The target was a DUF5994 family protein from Nocardioides.

Target sequence: MVTSIGPTPTTPRVALRLRMLDDAGGDRGPHGYWWPQSRDLPLELADLVDGMPPAWGNVLRAVYSPPDWDQRVRRVPVARGTIKTGCFPDDDTQRMQLLMWDHRLLSIVVIPAGSDADEAALTLSRGSGHDEARGGA

Starting nanobody (VHH), numbered sequentially along the chain: EVQLVESGGGLVQPGRSLTLSCAASGFTVSDYDMGWYRQAPGKQRELVAAIVDEIKKYADSVKGRFTISRDNAKNSIYLQMNSLRPEDTALYYCARLSDSPDFEPDVWGQGTQVTVSS

Predicted starting complex, target first:
Amino acid sequence: MVTSIGPTPTTPRVALRLRMLDDAGGDRGPHGYWWPQSRDLPLELADLVDGMPPAWGNVLRAVYSPPDWDQRVRRVPVARGTIKTGCFPDDDTQRMQLLMWDHRLLSIVVIPAGSDADEAALTLSRGSGHDEARGGA
Amino acid sequence: EVQLVESGGGLVQPGRSLTLSCAASGFTVSDYDMGWYRQAPGKQRELVAAIVDEIKKYADSVKGRFTISRDNAKNSIYLQMNSLRPEDTALYYCARLSDSPDFEPDVWGQGTQVTVSS
């Protein structure tokens, strides 16, 4: 009888928390806002890629920021195969760049998984596609 | 044999520009991620710029001043360095980036010296 411990229980997953911006300012980005459910890069990137709205197409590569994630990985399994990934130590935090099948570059704001839920939901729902100068307080 | 050969270094005054070139042989540049690194005396070698397909990344200290580019027809990469400052003085290396998650270089050039002084 296999009564061995199965996979460690995890917090129940919810639907992908992603908002893509149809009217983003071209190369200026950001092109979307994403609130991952954990710091587990393989798990969360697969959720993003597999859940990407079909109109946006397939993701070829992702470049992530090391402080956002608990792992450093070169490849992430996804439903359609494997996404090639990488990171640079000094890259901007809370950003992910995606290379799409048609060679478009998308910049995604990564809302930290552990953010206050009300703040994260607000950022997800109201984030702009245009860079703004950092305002005062 | 796999080789990277840098050129274009020199002595320049602050505020001037230089273009560094890196010619690759023994492999096709478009098949690999590539980068420029620099090492000032007494300091660790640091990433200056990297090109990963169409994705370009820069060290904070050079953003807006330096531009990395690739010319696949010449099997080469370049570093355009504008508004040079004394702190840009270093030995600059071209590198081929490995398949590691942090893009650790697996091939290095010999380096080309850039000296910025009055």

All structures and binding effects described here are computed predictions that would need confirmation by experiment.

## Asp53 to Asn

Asp53, in the binder's CDR2, formed a salt bridge with target Arg61 and lay against target Leu99. With Asn in its place, the nanobody was far less likely to bind, by the model. No reliable pose emerged, possibly because a neutral amide cannot balance the arginine's charge.

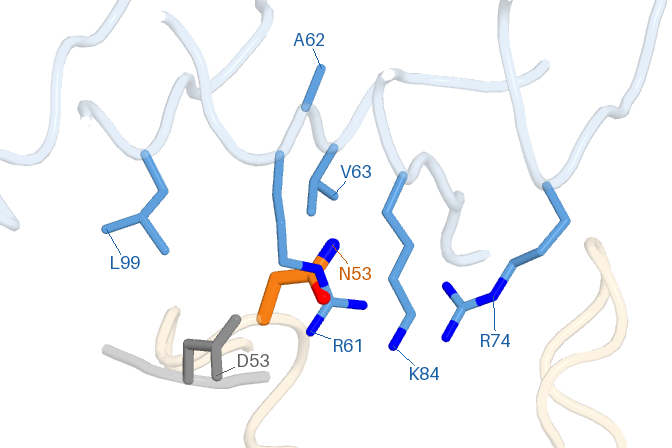
Asp53 (gray) to Asn (orange), overlaid on the earlier pose, with target residues including Arg61 and Leu99 in blue. Here and below, any dashes link polar atoms that lie close in one sampled model; the description keeps to bonds found in a majority of the models.

## Phe103 to Glu

Glu replaced CDR3 residue Phe103, whose ring rested on target Arg74, Gly86, Cys87 and Phe88. The modelled interaction became much weaker than in the starting design. The variant could not be placed with confidence; a carboxylate was probably a poor substitute for broad aromatic packing.

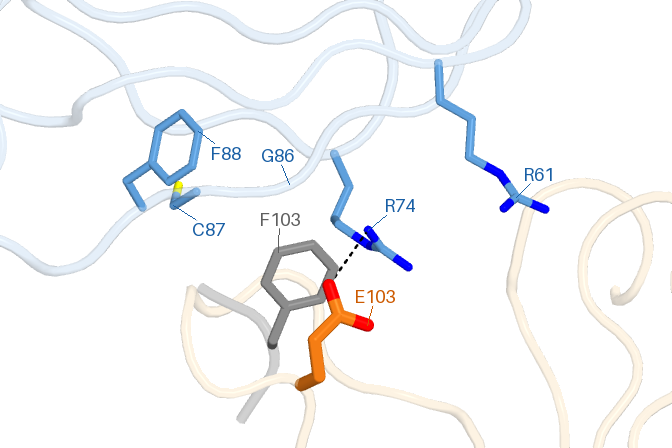
Phe103 to Glu, with target Arg74, Gly86, Cys87 and Phe88.

## Asp53 to Arg

Binder Asp53, the salt-bridge partner of target Arg61, was next changed to Arg. This variant was far inferior to the starting design by the score. Its pose was uncertain. Repulsion from Arg61 was plausible, although the Asn result suggested that losing the negative charge was damaging enough.

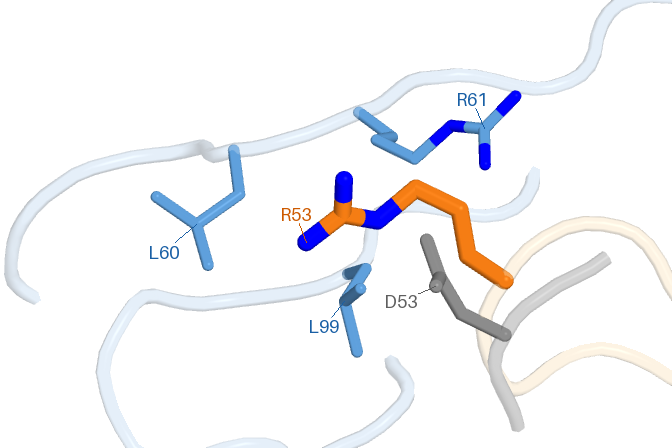
Asp53 to Arg, overlaid on the earlier pose, with target Leu60, Arg61 and Leu99.

## Ser98 to Trp

Ser98 in CDR3, which only grazed target Arg74, was replaced with Trp. The result was expected to be a much weaker binder than the starting design. No dependable contacts were available to explain this, but the bulky indole may have disturbed the loop.

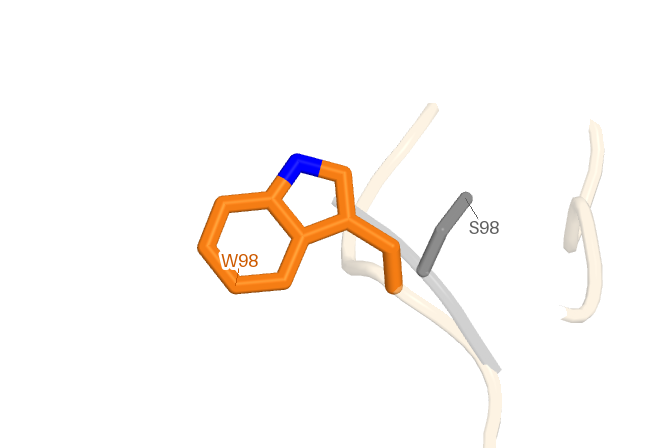
Ser98 to Trp, overlaid on the earlier pose, with no target residue near enough to draw.

## Ala50 to Met

Met replaced Ala50, a small CDR2 residue touching target Phe88. The modelled interaction was weaker than that of the starting design. Met reached target Cys87 as well as Phe88, but binder Val52 lost contact with Phe88, and binder Pro101 lost its backbone hydrogen bond to Cys87. The longer side chain appeared to displace its neighbours.

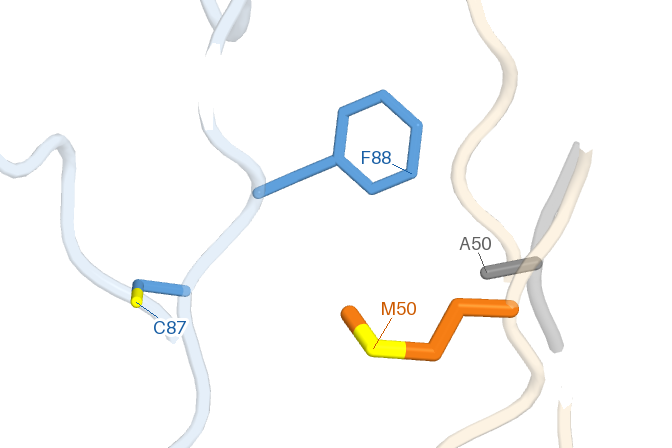
Ala50 to Met, with target Cys87 and Phe88.

## Ala50 to Tyr

The same Ala50, beside target Phe88, was changed to Tyr. By the model, this variant was less likely to bind than the starting design. Tyr packed against target Cys87 and Phe88 and hydrogen-bonded to the Cys87 backbone, yet binder Val52 again lost Phe88. Both replacements suggested limited room at this position.

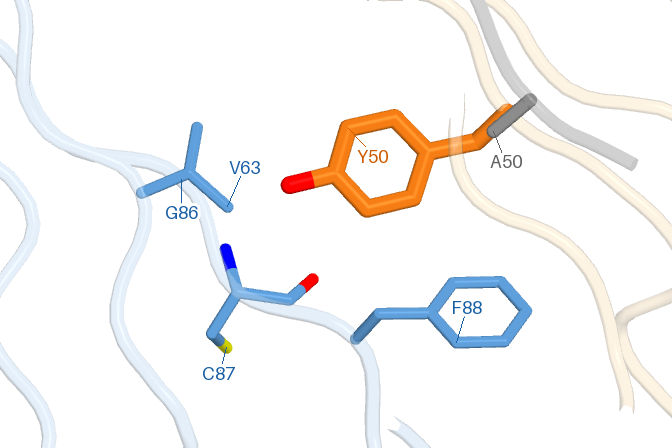
Ala50 to Tyr, with target Val63, Gly86, Cys87 and Phe88.

## Pro101 to Trp

Pro101 in CDR3 contacted target Arg72 and Val73 and shared a backbone hydrogen bond with target Cys87. Replacing it with Trp gave a variant far inferior to the starting design by the score. No credible pose was found, perhaps because the large ring did not fit against this target loop.

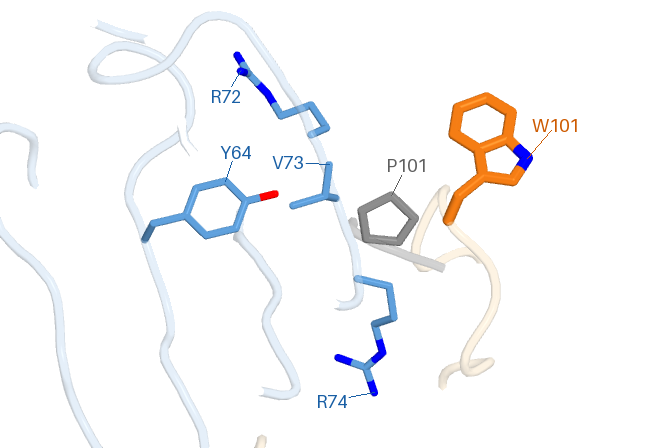
Pro101 to Trp, overlaid on the earlier pose, with target Tyr64, Arg72, Val73 and Arg74.

## Ser100 to Pro

Pro replaced CDR3 residue Ser100, which had only marginal contact with target Arg74. Binding became far less likely, by the model, and the starting design remained the current lead. The binding geometry was unresolved. Proline restricts the backbone and removes its amide hydrogen, either of which could have distorted CDR3.

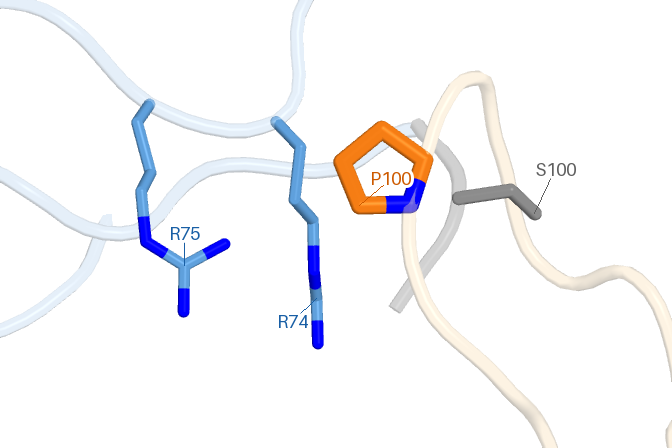
Ser100 to Pro, overlaid on the earlier pose, with target Arg74 and Arg75.

## Glu54 to Lys

Glu54 in CDR2 lay against target Leu99 and Leu105 and hydrogen-bonded to target His103. With Lys there, the variant was expected to be a stronger binder and became the current lead. Lys packed against His103, while binder Ile55 reached Leu105. Binder Asp99 gained a salt bridge to target Lys84, and binder Asp33 lost its bridge to target Arg74. These mixed changes gave no clear explanation.

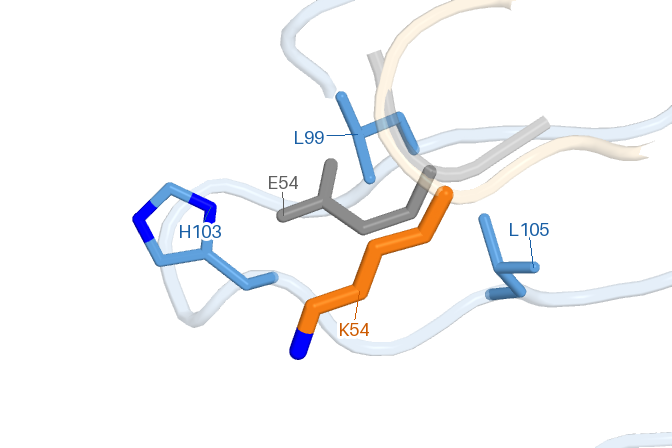
Glu54 to Lys, with target Leu99, His103 and Leu105.

## Phe103 to Gln

In the current lead, binder Phe103 covered target Gly86, Cys87 and Phe88. Changing it to Gln weakened the modelled interaction. Gln hydrogen-bonded to target Arg74 and the Cys87 backbone, but the ring's packing disappeared, as did binder Leu97's contact with Phe88. As with Glu, a polar group apparently could not stand in for the aromatic surface.

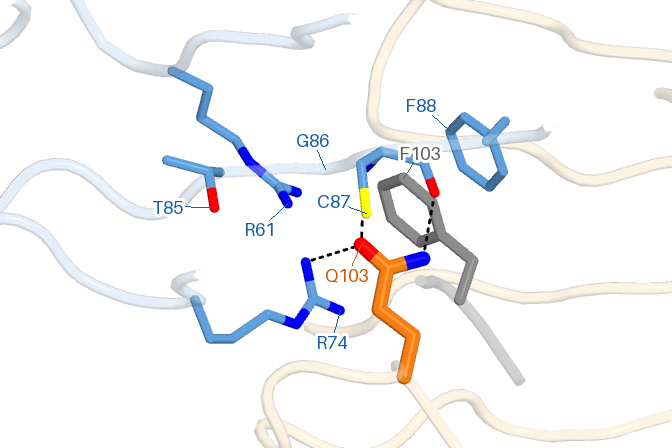
Phe103 to Gln, with target Arg74, Gly86, Cys87 and Phe88.

## Val52 to Leu

Leu replaced CDR2 residue Val52, which touched target Phe88. The variant was superior by the score and became the current lead, retaining Lys54. Leu packed against target Arg61 and Gly86 instead, binder Asp33 regained its salt bridge to target Arg74, and binder Leu47 reached target Pro89. The longer side chain may have seated the interface better, despite some lost contacts.

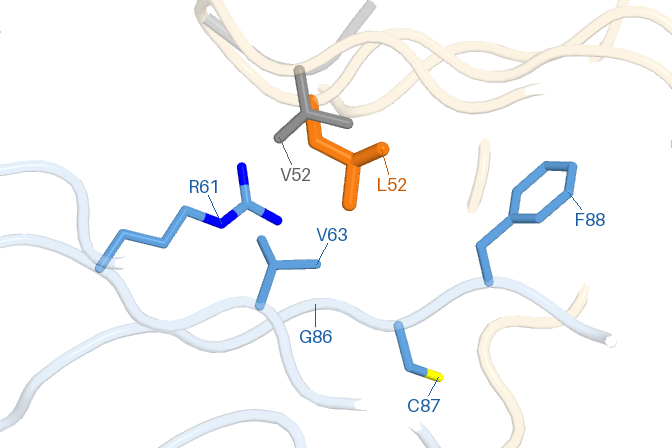
Val52 to Leu, with target Arg61, Gly86 and Phe88.

## Pro101 to Asp

Binder Pro101, now resting only on target Arg72, was changed to Asp. The modelled interaction grew stronger, and Asp101 joined Leu52 and Lys54 in the current lead. Asp contacted target Val73 and hydrogen-bonded to the backbone of target Arg74, while binder Phe103 extended onto target Val73 and Thr85. A small acidic residue probably suited this arginine-rich loop better than Pro or Trp.

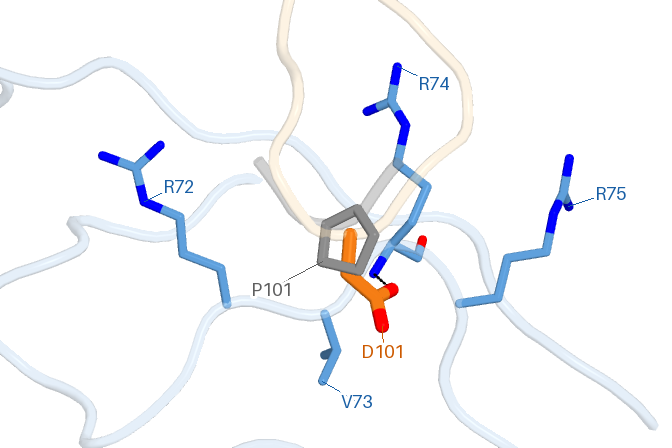
Pro101 to Asp, with target Arg72, Val73, Arg74 and Arg75.

## Asp33 to Gln

Asp33 in CDR1 formed salt bridges with target Arg61 and Arg74. Its replacement with Gln was expected to give a weaker binder than the current lead. Gln hydrogen-bonded to Arg74 and the target's Cys87 backbone and touched Phe88, but these neutral contacts seemingly did not compensate for the lost charge pairing.

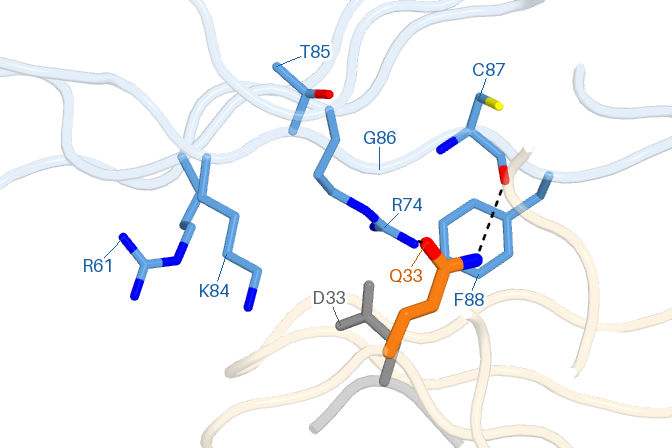
Asp33 to Gln, with target Arg61, Arg74, Cys87 and Phe88.

## Asp33 to Ser

Ser then replaced the same Asp33 that bridged target Arg61 and Arg74. By the model, this variant was far less likely to bind than the current lead. It had no trustworthy pose. Ser lacked the charge and was perhaps too short for the substitute contacts that Gln had made.

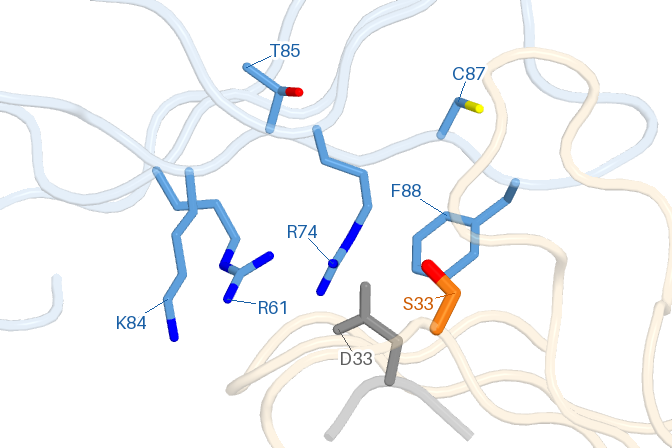
Asp33 to Ser, with target Arg61, Arg74 and Lys84.

## Lys57 to Ala

Lys57 in CDR2 formed a salt bridge with target Asp91, hydrogen-bonded to target Gln97 and lay along target Phe88. Shortening it to Ala made the modelled interaction much weaker than in the current lead. Ala kept only the Phe88 contact, and binder Asp60 came close to Asp91. Lost polar contacts and repulsion between these acids probably both contributed.

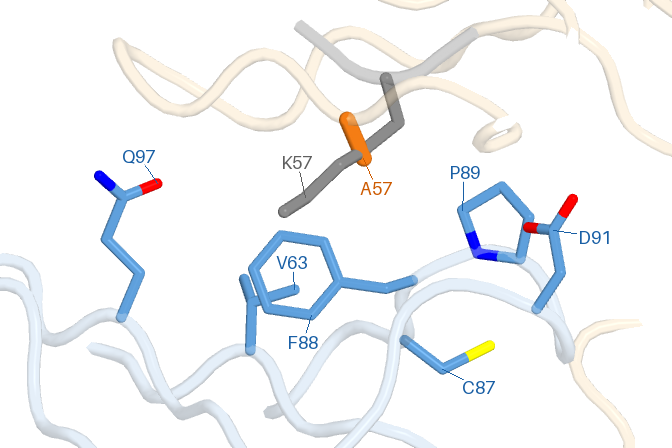
Lys57 to Ala, with target Phe88, Asp91 and Gln97.

## Asp102 to Asn

Asn replaced CDR3 residue Asp102, which scarcely reached target Arg72. The variant was about equal by the score, and the current lead was kept. Asn was similarly peripheral, suggesting that this charge mattered little.

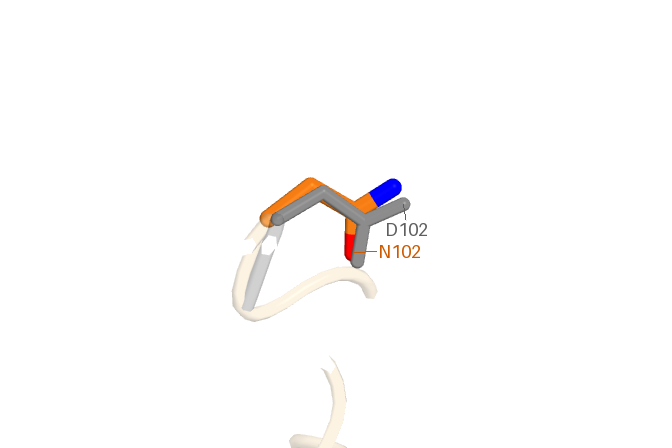
Asp102 to Asn, with no target residue near enough to draw.

## Final design and target preferences

The best design combined Val52 to Leu, Glu54 to Lys and Pro101 to Asp. It had a confidently predicted interface and was expected to be a much stronger binder than the starting nanobody.

Final sequence: EVQLVESGGGLVQPGRSLTLSCAASGFTVSDYDMGWYRQAPGKQRELVAAILDKIKKYADSVKGRFTISRDNAKNSIYLQMNSLRPEDTALYYCARLSDSDDFEPDVWGQGTQVTVSS

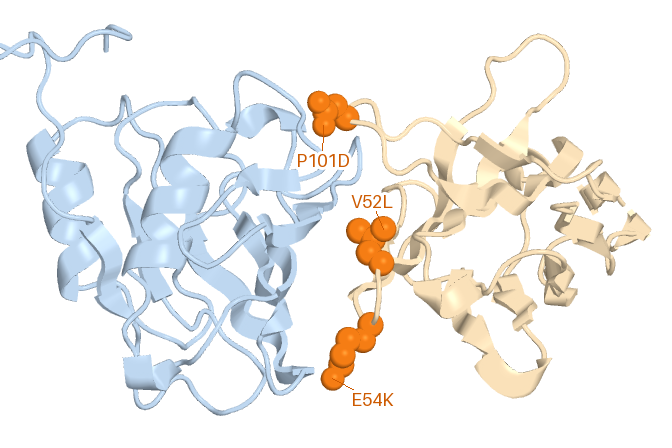
The final complex, with the target in pale blue, the binder in pale orange and the replaced side chains as orange spheres.

The predictions favored a binder that matched the target's charges around a nonpolar patch. Acidic residues were preferred at binder positions 33 and 53, facing target Arg61 and, for position 33, Arg74. Lys was preferred at 57, facing target Asp91 and Gln97. Binder Asp99 and Lys63 also paired with target Arg74 and Asp92, respectively, but were never varied.

For packing, the predictions favored a small residue at binder position 50 against target Phe88, Leu at 52 against target Arg61 and Gly86, and an aromatic ring at 103 spanning target Arg72 to Arg74 and Thr85 to Cys87. They also favored Asp at 101, beside the backbone of target Arg74, and Lys over Glu at 54, near target Leu99, His103 and Leu105.

They disfavored removing the binder's charges at 33, 53 or 57, adding bulk at 50, and placing Trp at 98 or 101, Pro at 100, or Glu or Gln at 103. New hydrogen bonds did not improve predicted binding when they came at the expense of Asp33's charge or Phe103's ring.